The target is a phosphodiesterase from Streptosporangiales.

Target sequence: MRKTRAVSTDWRQEIERSGYYPGLVIDAVASALGDESAEAFVVHHEATFDPAMEMRRHITVLLLTATRLIVCHTDDHPADEPGGRPHASTTTDANQLGNIQSVALTRVVSDPANYAPGTLPSEAVLTIGLSVNWGSMANIDLEPASCSDDSCELDHGYTGAITAEPLTVRVSQAADGAESVANLLHFTSALSAATGR

Starting nanobody, numbered sequentially along the chain: QVQLVETGGGLVQAGGSLRLSCAASGSTSSINAMGWFRQAPGKEREFVATIGRSGKFTYYADSVKGRFTISRDNGKNMVYLQMHSLKPEDTAIYYCAANSGSYTPIESYYEYWGQGTQVTVSS

The two are predicted to dock like this:
Amino acid sequence: MRKTRAVSTDWRQEIERSGYYPGLVIDAVASALGDESAEAFVVHHEATFDPAMEMRRHITVLLLTATRLIVCHTDDHPADEPGGRPHASTTTDANQLGNIQSVALTRVVSDPANYAPGTLPSEAVLTIGLSVNWGSMANIDLEPASCSDDSCELDHGYTGAITAEPLTVRVSQAADGAESVANLLHFTSALSAATGR
Amino acid sequence: QVQLVETGGGLVQAGGSLRLSCAASGSTSSINAMGWFRQAPGKEREFVATIGRSGKFTYYADSVKGRFTISRDNGKNMVYLQMHSLKPEDTAIYYCAANSGSYTPIESYYEYWGQGTQVTVSS
Repeated sequence: MRKTRAVSTDWRQEIERSGYYPGLVIDAVASALGDESAEAFVVHHEATFDPAMEMRRHITVLLLTATRLIVCHTDDHPADEPGGRPHASTTTDANQLGNIQSVALTRVVSDPANYAPGTLPSEAVLTIGLSVNWGSMANIDLEPASCSDDSCELDHGYTGAITAEPLTVRVSQAADGAESVANLLHFTSALSAATGR
Repeated sequence: QVQLVETGGGLVQAGGSLRLSCAASGSTSSINAMGWFRQAPGKEREFVATIGRSGKFTYYADSVKGRFTISRDNGKNMVYLQMHSLKPEDTAIYYCAANSGSYTPIESYYEYWGQGTQVTVSS
């Protein structure tokens, strides 16, 4: 029997293969997973580049269990001071499947006039809408409160809104390979089925 | 190491039914997904069905939806494929496969394979 892929036997091995702080990421995911089995998963390692700043690396781990969607996101941060050490942060968010508000999949297809059924898209984007909560995966946008009266000298404090950021994972054949796109499509199908979304 | 053994293949008339069984032995605690693939003469092996460890997540090839049902019994380390309304086009060697990663129709993710069992559907 010929092995058809380098051993990717579980989510730990995929995280190890990424080489991006694997011990840290594995510990965080394992803590959140507990005794449940990961039925499907995505390990997505990417870099973003700000032309004015350093390249930043991220890893996003998605695990689907019988009861939850577990999201683990790990970022590098620059050192606080010149000559200091950089640090990393990892955030783990476990969401009951009933709390998933939306599962959206965008497929980017090249040459759509010649599309054949079942053709793998060149790029797939999974967007997951979670219940709004404060303190995790939420954006807090604050701005100084103001008064319409120009003569007002009172400090009105701050006003703003708390919104949940949609979780987005973007995978392309060119950057990530065809199997990564196929895996994201299947993960999305599984999540959609499990949540009714 | 995991060993997979298929049983239940045979000859059946079109419109008939068969139930395939796959017994897993060895270090089975690491297995998440189990599934079935098939290979007809002169064709590439193709996906049939897969099931996750919990039994909650199943996925089927379009060609078998509504006719085939995958199930598993973790207490016995068994996975089953119940086939109904069989067609001559279902004639193939059916392979049981397993992996410790995601349940998936993607063949390259499956690490362990059985020897296969022949299913022949006469017209």

Every structure and binding outcome here is a computer prediction rather than a measurement.

Is Ile106→Thr, in the binder's CDR3, likely to harm binding? Yes, the prediction is worse than for the starting design, which remains the current lead. Isoleucine rests against Ala182 and Asn183 on a target helix, while threonine finds no steady partner. The binder's Tyr109 also loses touch with the target's Glu179. This patch seems to suit a larger, greasier side chain.

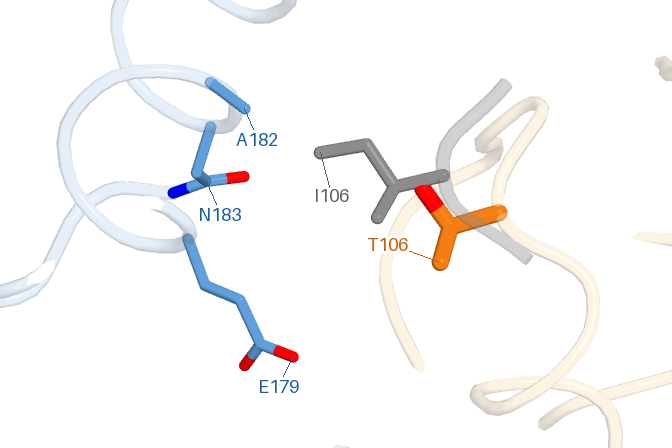
Ile106→Thr near the target's Glu179, Ala182 and Asn183, with the old side chain gray, the new one orange and target residues blue. Here and below, any dashes link polar atoms that lie close in one sampled model; the text follows the consensus of the predictions, so the two can differ.

If the current lead acquires Tyr109→Thr, also in CDR3, which way does binding move? Downward, most likely, so tyrosine stays. It hydrogen-bonds to the target's Arg5 and lies against both Arg5 and Glu179. Threonine meets only the target's Thr9, and is probably too short to span the same gap.

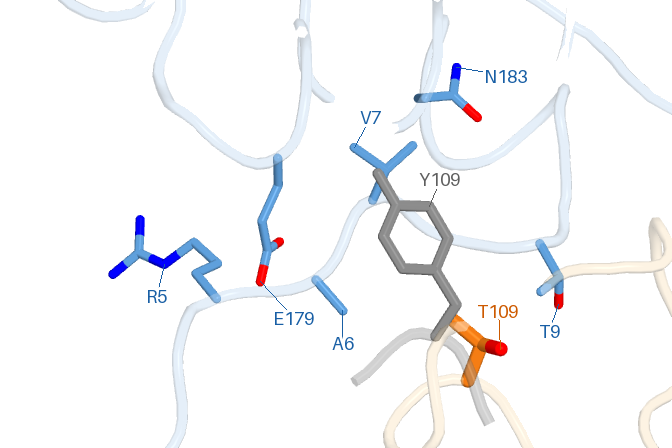
Tyr109→Thr with the target's Arg5, Thr9, Glu179 and Asn183.

Does pairing Ser108→Tyr with Tyr110→Gly in CDR3 make a better binder than the current lead? No, it is predicted to be far poorer, and both are dropped. Ser108 hydrogen-bonds to the target's Glu179, Tyr110 has no steady target contact, and the variant cannot be placed reliably. Crowding at 108 or lost loop support at 110 could be responsible, but we cannot separate them.

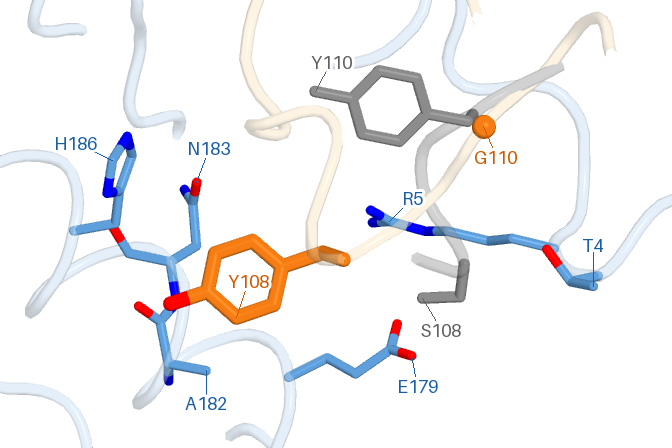
Ser108→Tyr and Tyr110→Gly laid onto the earlier pose, near the target's Arg5, Glu179 and Asn183.

Does a variant with Tyr59→Phe in CDR2 and Ser100→Gly in CDR3 bind less well? No, it is predicted to bind better, and it becomes the current lead. Phenylalanine keeps a ring against the target's His186, so the hydroxyl looks dispensable. Ser100 grazes the target's Thr9 and Asp10, and glycine only Thr9. The binder's Tyr103 gains contact with the target's Glu39, while Tyr109 lets go of Glu179. Neither mutation can take the credit alone.

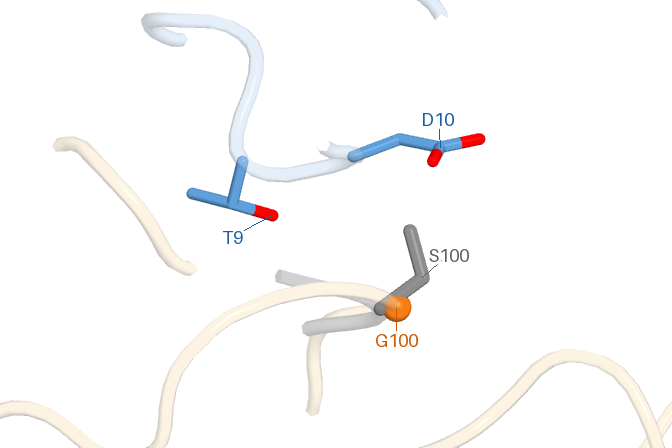
Ser100→Gly beside the target's Thr9 and Asp10.

Is Glu111→Asp in CDR3 likely to be harmful? No, it is predicted to be about neutral, and the current lead keeps glutamate. Neither residue makes steady contact with the target, and the swap preserves the negative charge.

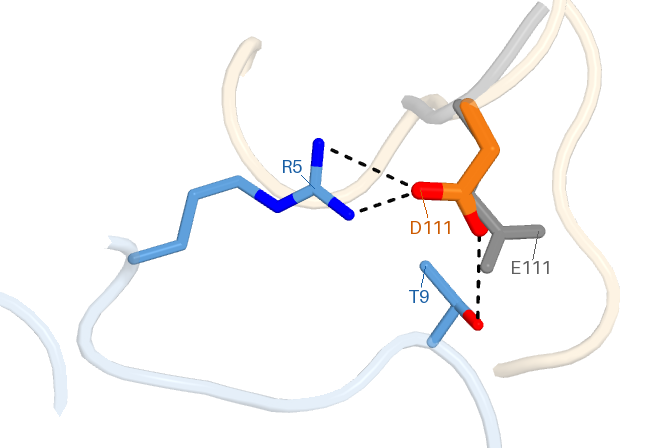
Glu111→Asp with the target's Arg5 and Thr9.

Suppose the current lead takes on Pro105→Ser in CDR3: where does binding go? Sharply downward in the prediction, so proline stays. Its ring sits against the target's His186, which serine hardly reaches, and the binder's Tyr103 loses its side contact with the target's Glu39. Proline also restricts the backbone, so it may both supply a contact and hold the loop in shape.

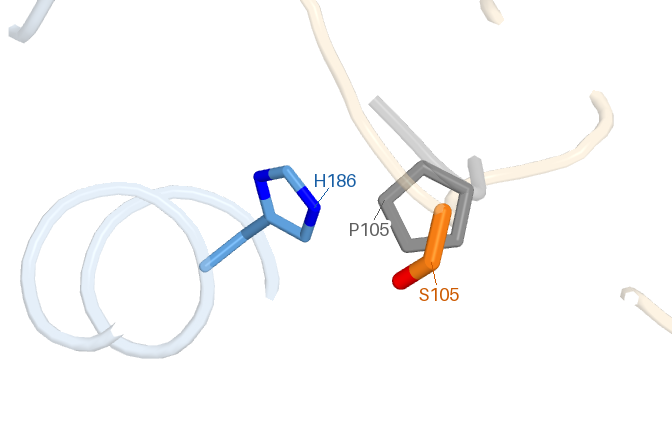
Pro105→Ser beside the target's His186.

Is the Ile106→Pro version a better binder than the current lead? No, it is modelled as poorer and is set aside. Like threonine, proline gives up the target's Ala182 and Asn183. The binder's Tyr103 also stops nestling against the target's Glu39 and Ala40, and Ser108 loses its hydrogen bond to Glu179. Both replacements apparently lack isoleucine's nonpolar reach, and proline may bend the loop too.

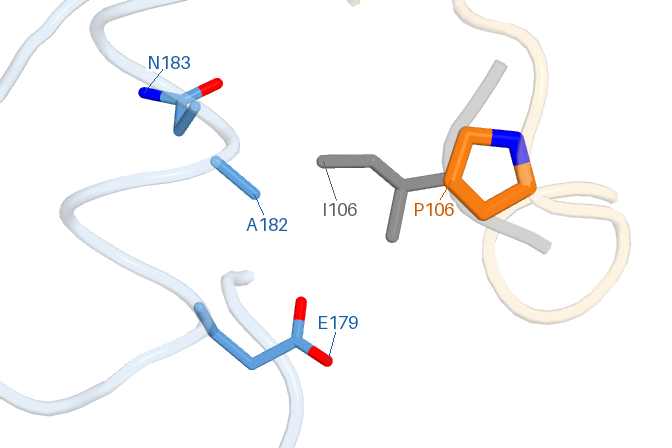
Ile106→Pro with the target's Glu179, Ala182 and Asn183.

Does the variant carrying Phe59→Leu and Ser108→Asp bind less well? Yes, according to the prediction, so neither is kept. Leucine only brushes the target's His186. Ser108 has a backbone hydrogen bond with the target's Val7 and another bond to Glu179, whereas aspartate merely grazes the target's Lys3. The binder's Tyr103, Pro105 and Ile106 lose contacts as well. Repulsion from Glu179 and the missing aromatic ring are both plausible causes.

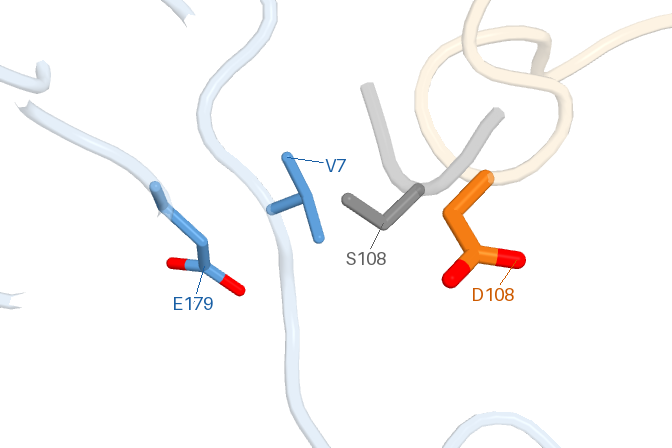
Ser108→Asp with the target's Val7 and Glu179.

Is Gly101→Tyr in CDR3 likely to hurt binding? Yes, the predicted loss is large, and glycine stays. It lightly touches the target's Thr9, Asp10, Ala38, Glu39 and Phe41, and with tyrosine there is no dependable binding arrangement. A glycine so closely surrounded probably has no room for a ring.

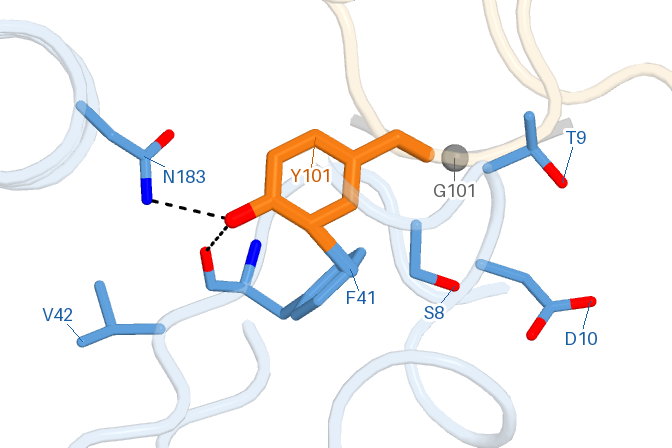
Gly101→Tyr among the target's Thr9, Asp10 and Phe41.

With Asn32→Val in CDR1, which direction does binding take? Upward, most likely, and this variant becomes the current lead. Asparagine hydrogen-bonds to the backbone of the target's Ala38, while valine leans on Glu39, perhaps on the nonpolar stem of that side chain. The binder's Arg53 gains a hydrogen bond to the target's Ser37, and Glu111 meets Ser8. These gains seem to outweigh Ser102 letting go of the target's Ala40 and Phe41, and Tyr103 easing off Glu39.

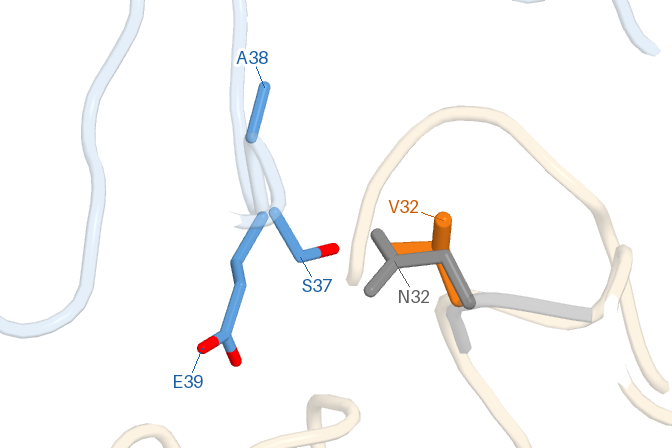
Asn32→Val beside the target's Ser37, Ala38 and Glu39.

Does Tyr103→Met in CDR3 improve on the current lead? No, it is predicted to bind far more poorly and is discarded. Methionine keeps the backbone hydrogen bonds to the target's Glu39 and His186 and still touches His186, but loses Ala40 and Ala190. The binder's Val32 and Ile106 also lose their partners, despite some new contacts elsewhere. The broad ring probably fills the space between target strand and helix as a flexible chain cannot.

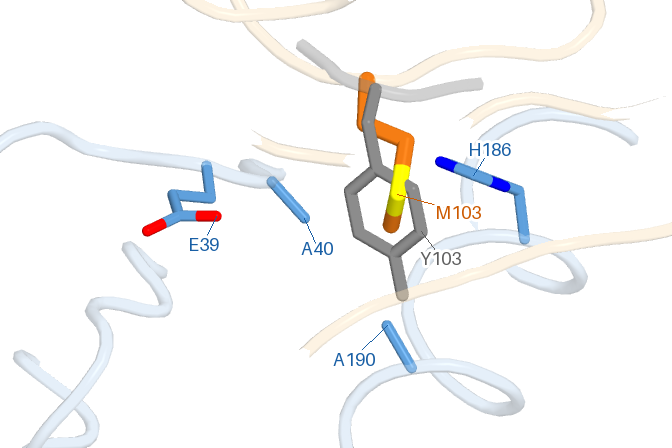
Tyr103→Met with the target's Glu39, Ala40, His186 and Ala190.

Does the Gly101→Gln variant bind less well than the current lead? Yes, far less well in the prediction, so glycine remains. Its light contacts with the target's loops and strand again give way to an uncertain placement. Glutamine is slimmer and more flexible than tyrosine, yet apparently still too large.

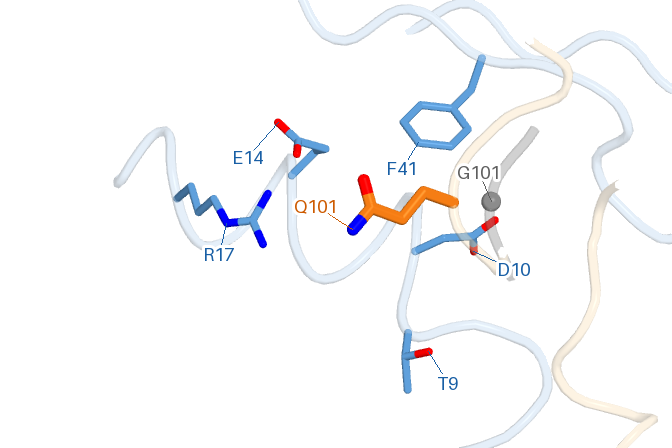
Gly101→Gln near the target's Thr9, Asp10 and Phe41.

Is Tyr109→Ala likely to damage binding? Yes, it is computed to be worse and is not kept. In the current lead, tyrosine hydrogen-bonds to the target's Arg5 and lies against Arg5 and Asn183, whereas alanine only skims Thr9. The binder's Ile106 and Ser108 lose their hold on the helix too. As with threonine, a short side chain seems unable to anchor this part of the loop.

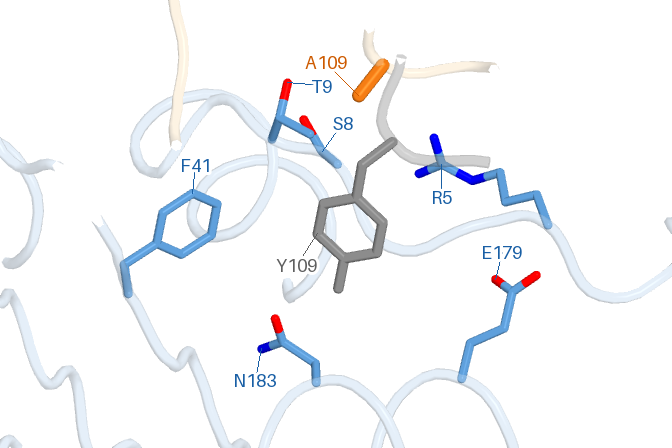
Tyr109→Ala with the target's Arg5, Thr9, Glu179 and Asn183.

If we give the current lead Thr104→Leu in CDR3, how does binding respond? It most likely rises, and this variant takes over as the current lead. Threonine scarcely touches the target's His186, but leucine settles against Ala40, His186 and Phe187, apparently filling a largely nonpolar gap between strand and helix. The binder's Phe59 now reaches the target's Ser189 and Ala190, and Ile106 reaches His186. In exchange, Tyr103 gives up His186 and Glu111 gives up the target's Ser8.

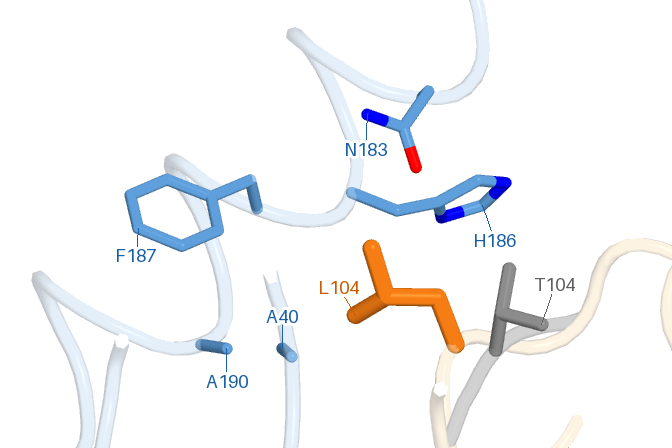
Thr104→Leu among the target's Ala40, His186 and Phe187.

Is the version with Ser54→Arg in CDR2 and Gly101→Ser a better binder? No, it is predicted to be much poorer, and both are dropped. Ser54 hydrogen-bonds to the target's Glu39 through backbone and side chain, Gly101 sits in its close surroundings, and the variant has no reliable placement. The earlier steps at 101 make crowding there a suspect, but the bulky arginine could also be responsible.

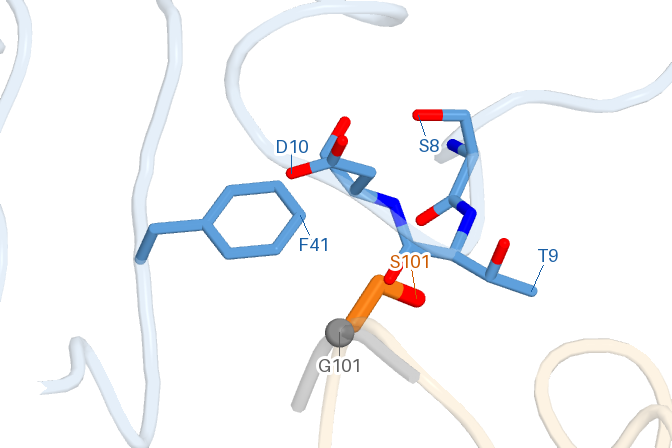
Gly101→Ser laid onto the earlier pose, near the target's Thr9, Asp10 and Phe41.

Does the Glu111→Met variant bind less well? Yes, the predicted drop is large, so glutamate stays. It only grazes the target's Thr9, and methionine has no steady partner, so direct contacts do not explain the result. Elsewhere, the binder's Arg53, Ile106 and Tyr109 lose contacts with the target's Ser37, Ala182 and Asn183, respectively. Since aspartate was tolerated earlier, an acidic or polar residue may matter indirectly.

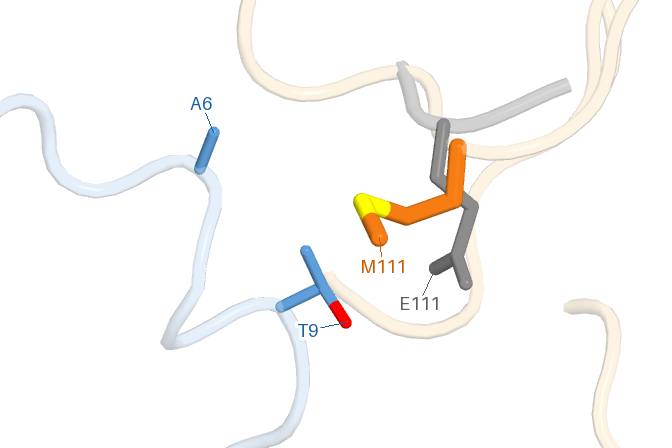
Glu111→Met with the target's Ala6 and Thr9.

Is Gly100→Asn likely to impair binding? No, it is predicted to be about neutral, and the current lead is unchanged. Both residues just brush the target's Thr9, so this position seems to have room that its neighbor at 101 lacks.

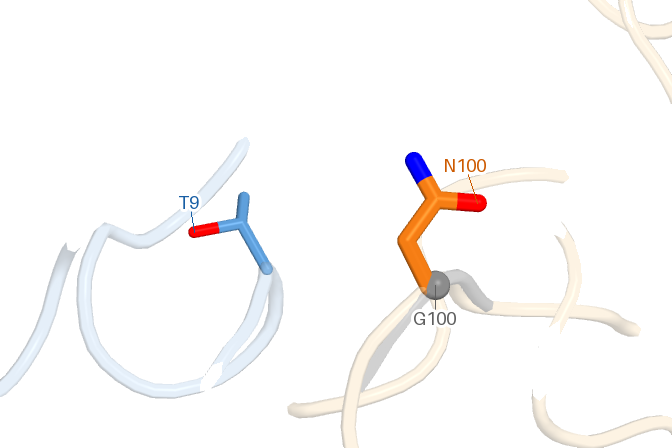
Gly100→Asn beside the target's Thr9.

The best design overall carries Asn32→Val, Tyr59→Phe, Ser100→Gly and Thr104→Leu. It is predicted to bind far better than the starting nanobody, with a confidently modelled interface.

Final sequence: QVQLVETGGGLVQAGGSLRLSCAASGSTSSIVAMGWFRQAPGKEREFVATIGRSGKFTFYADSVKGRFTISRDNGKNMVYLQMHSLKPEDTAIYYCAANGGSYLPIESYYEYWGQGTQVTVSS

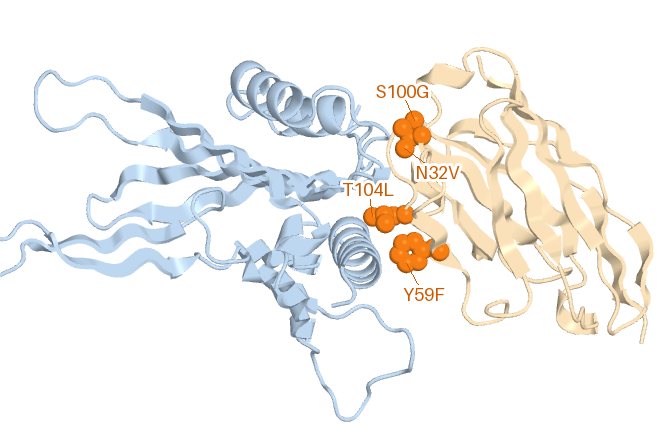
The final complex, with the target pale blue, the binder pale orange and the side chains that differ from the start as orange spheres.

So what does this target want from a binder? The predictions favor nonpolar and aromatic side chains covering its strand at Glu39 to Phe41 and its helix from Glu179 to Ala194. The binder's CDR3 supplies the core: an aromatic ring at 103, leucine at 104, proline at 105 and a large aliphatic residue at 106. Beside these, Ser108 hydrogen-bonds to the target's Glu179, and the long Tyr109 reaches Glu179 and Asn183.

In the other loops, the favored design sets Val32 against the target's Glu39 and Phe59 against the helix. The binder's Arg53 and Ser54 hydrogen-bond to that same glutamate, while Lys56 and Phe57 cover the area around the target's Ala66, though none of these four is tested alone.

The predictions argue against adding bulk at binder position 101, shortening the side chains at 106 or 109, giving up the rings at 103 or 105, and replacing the acid at 111 with methionine. Tyrosine or aspartate at 108 also looks risky, although each appears only alongside another mutation.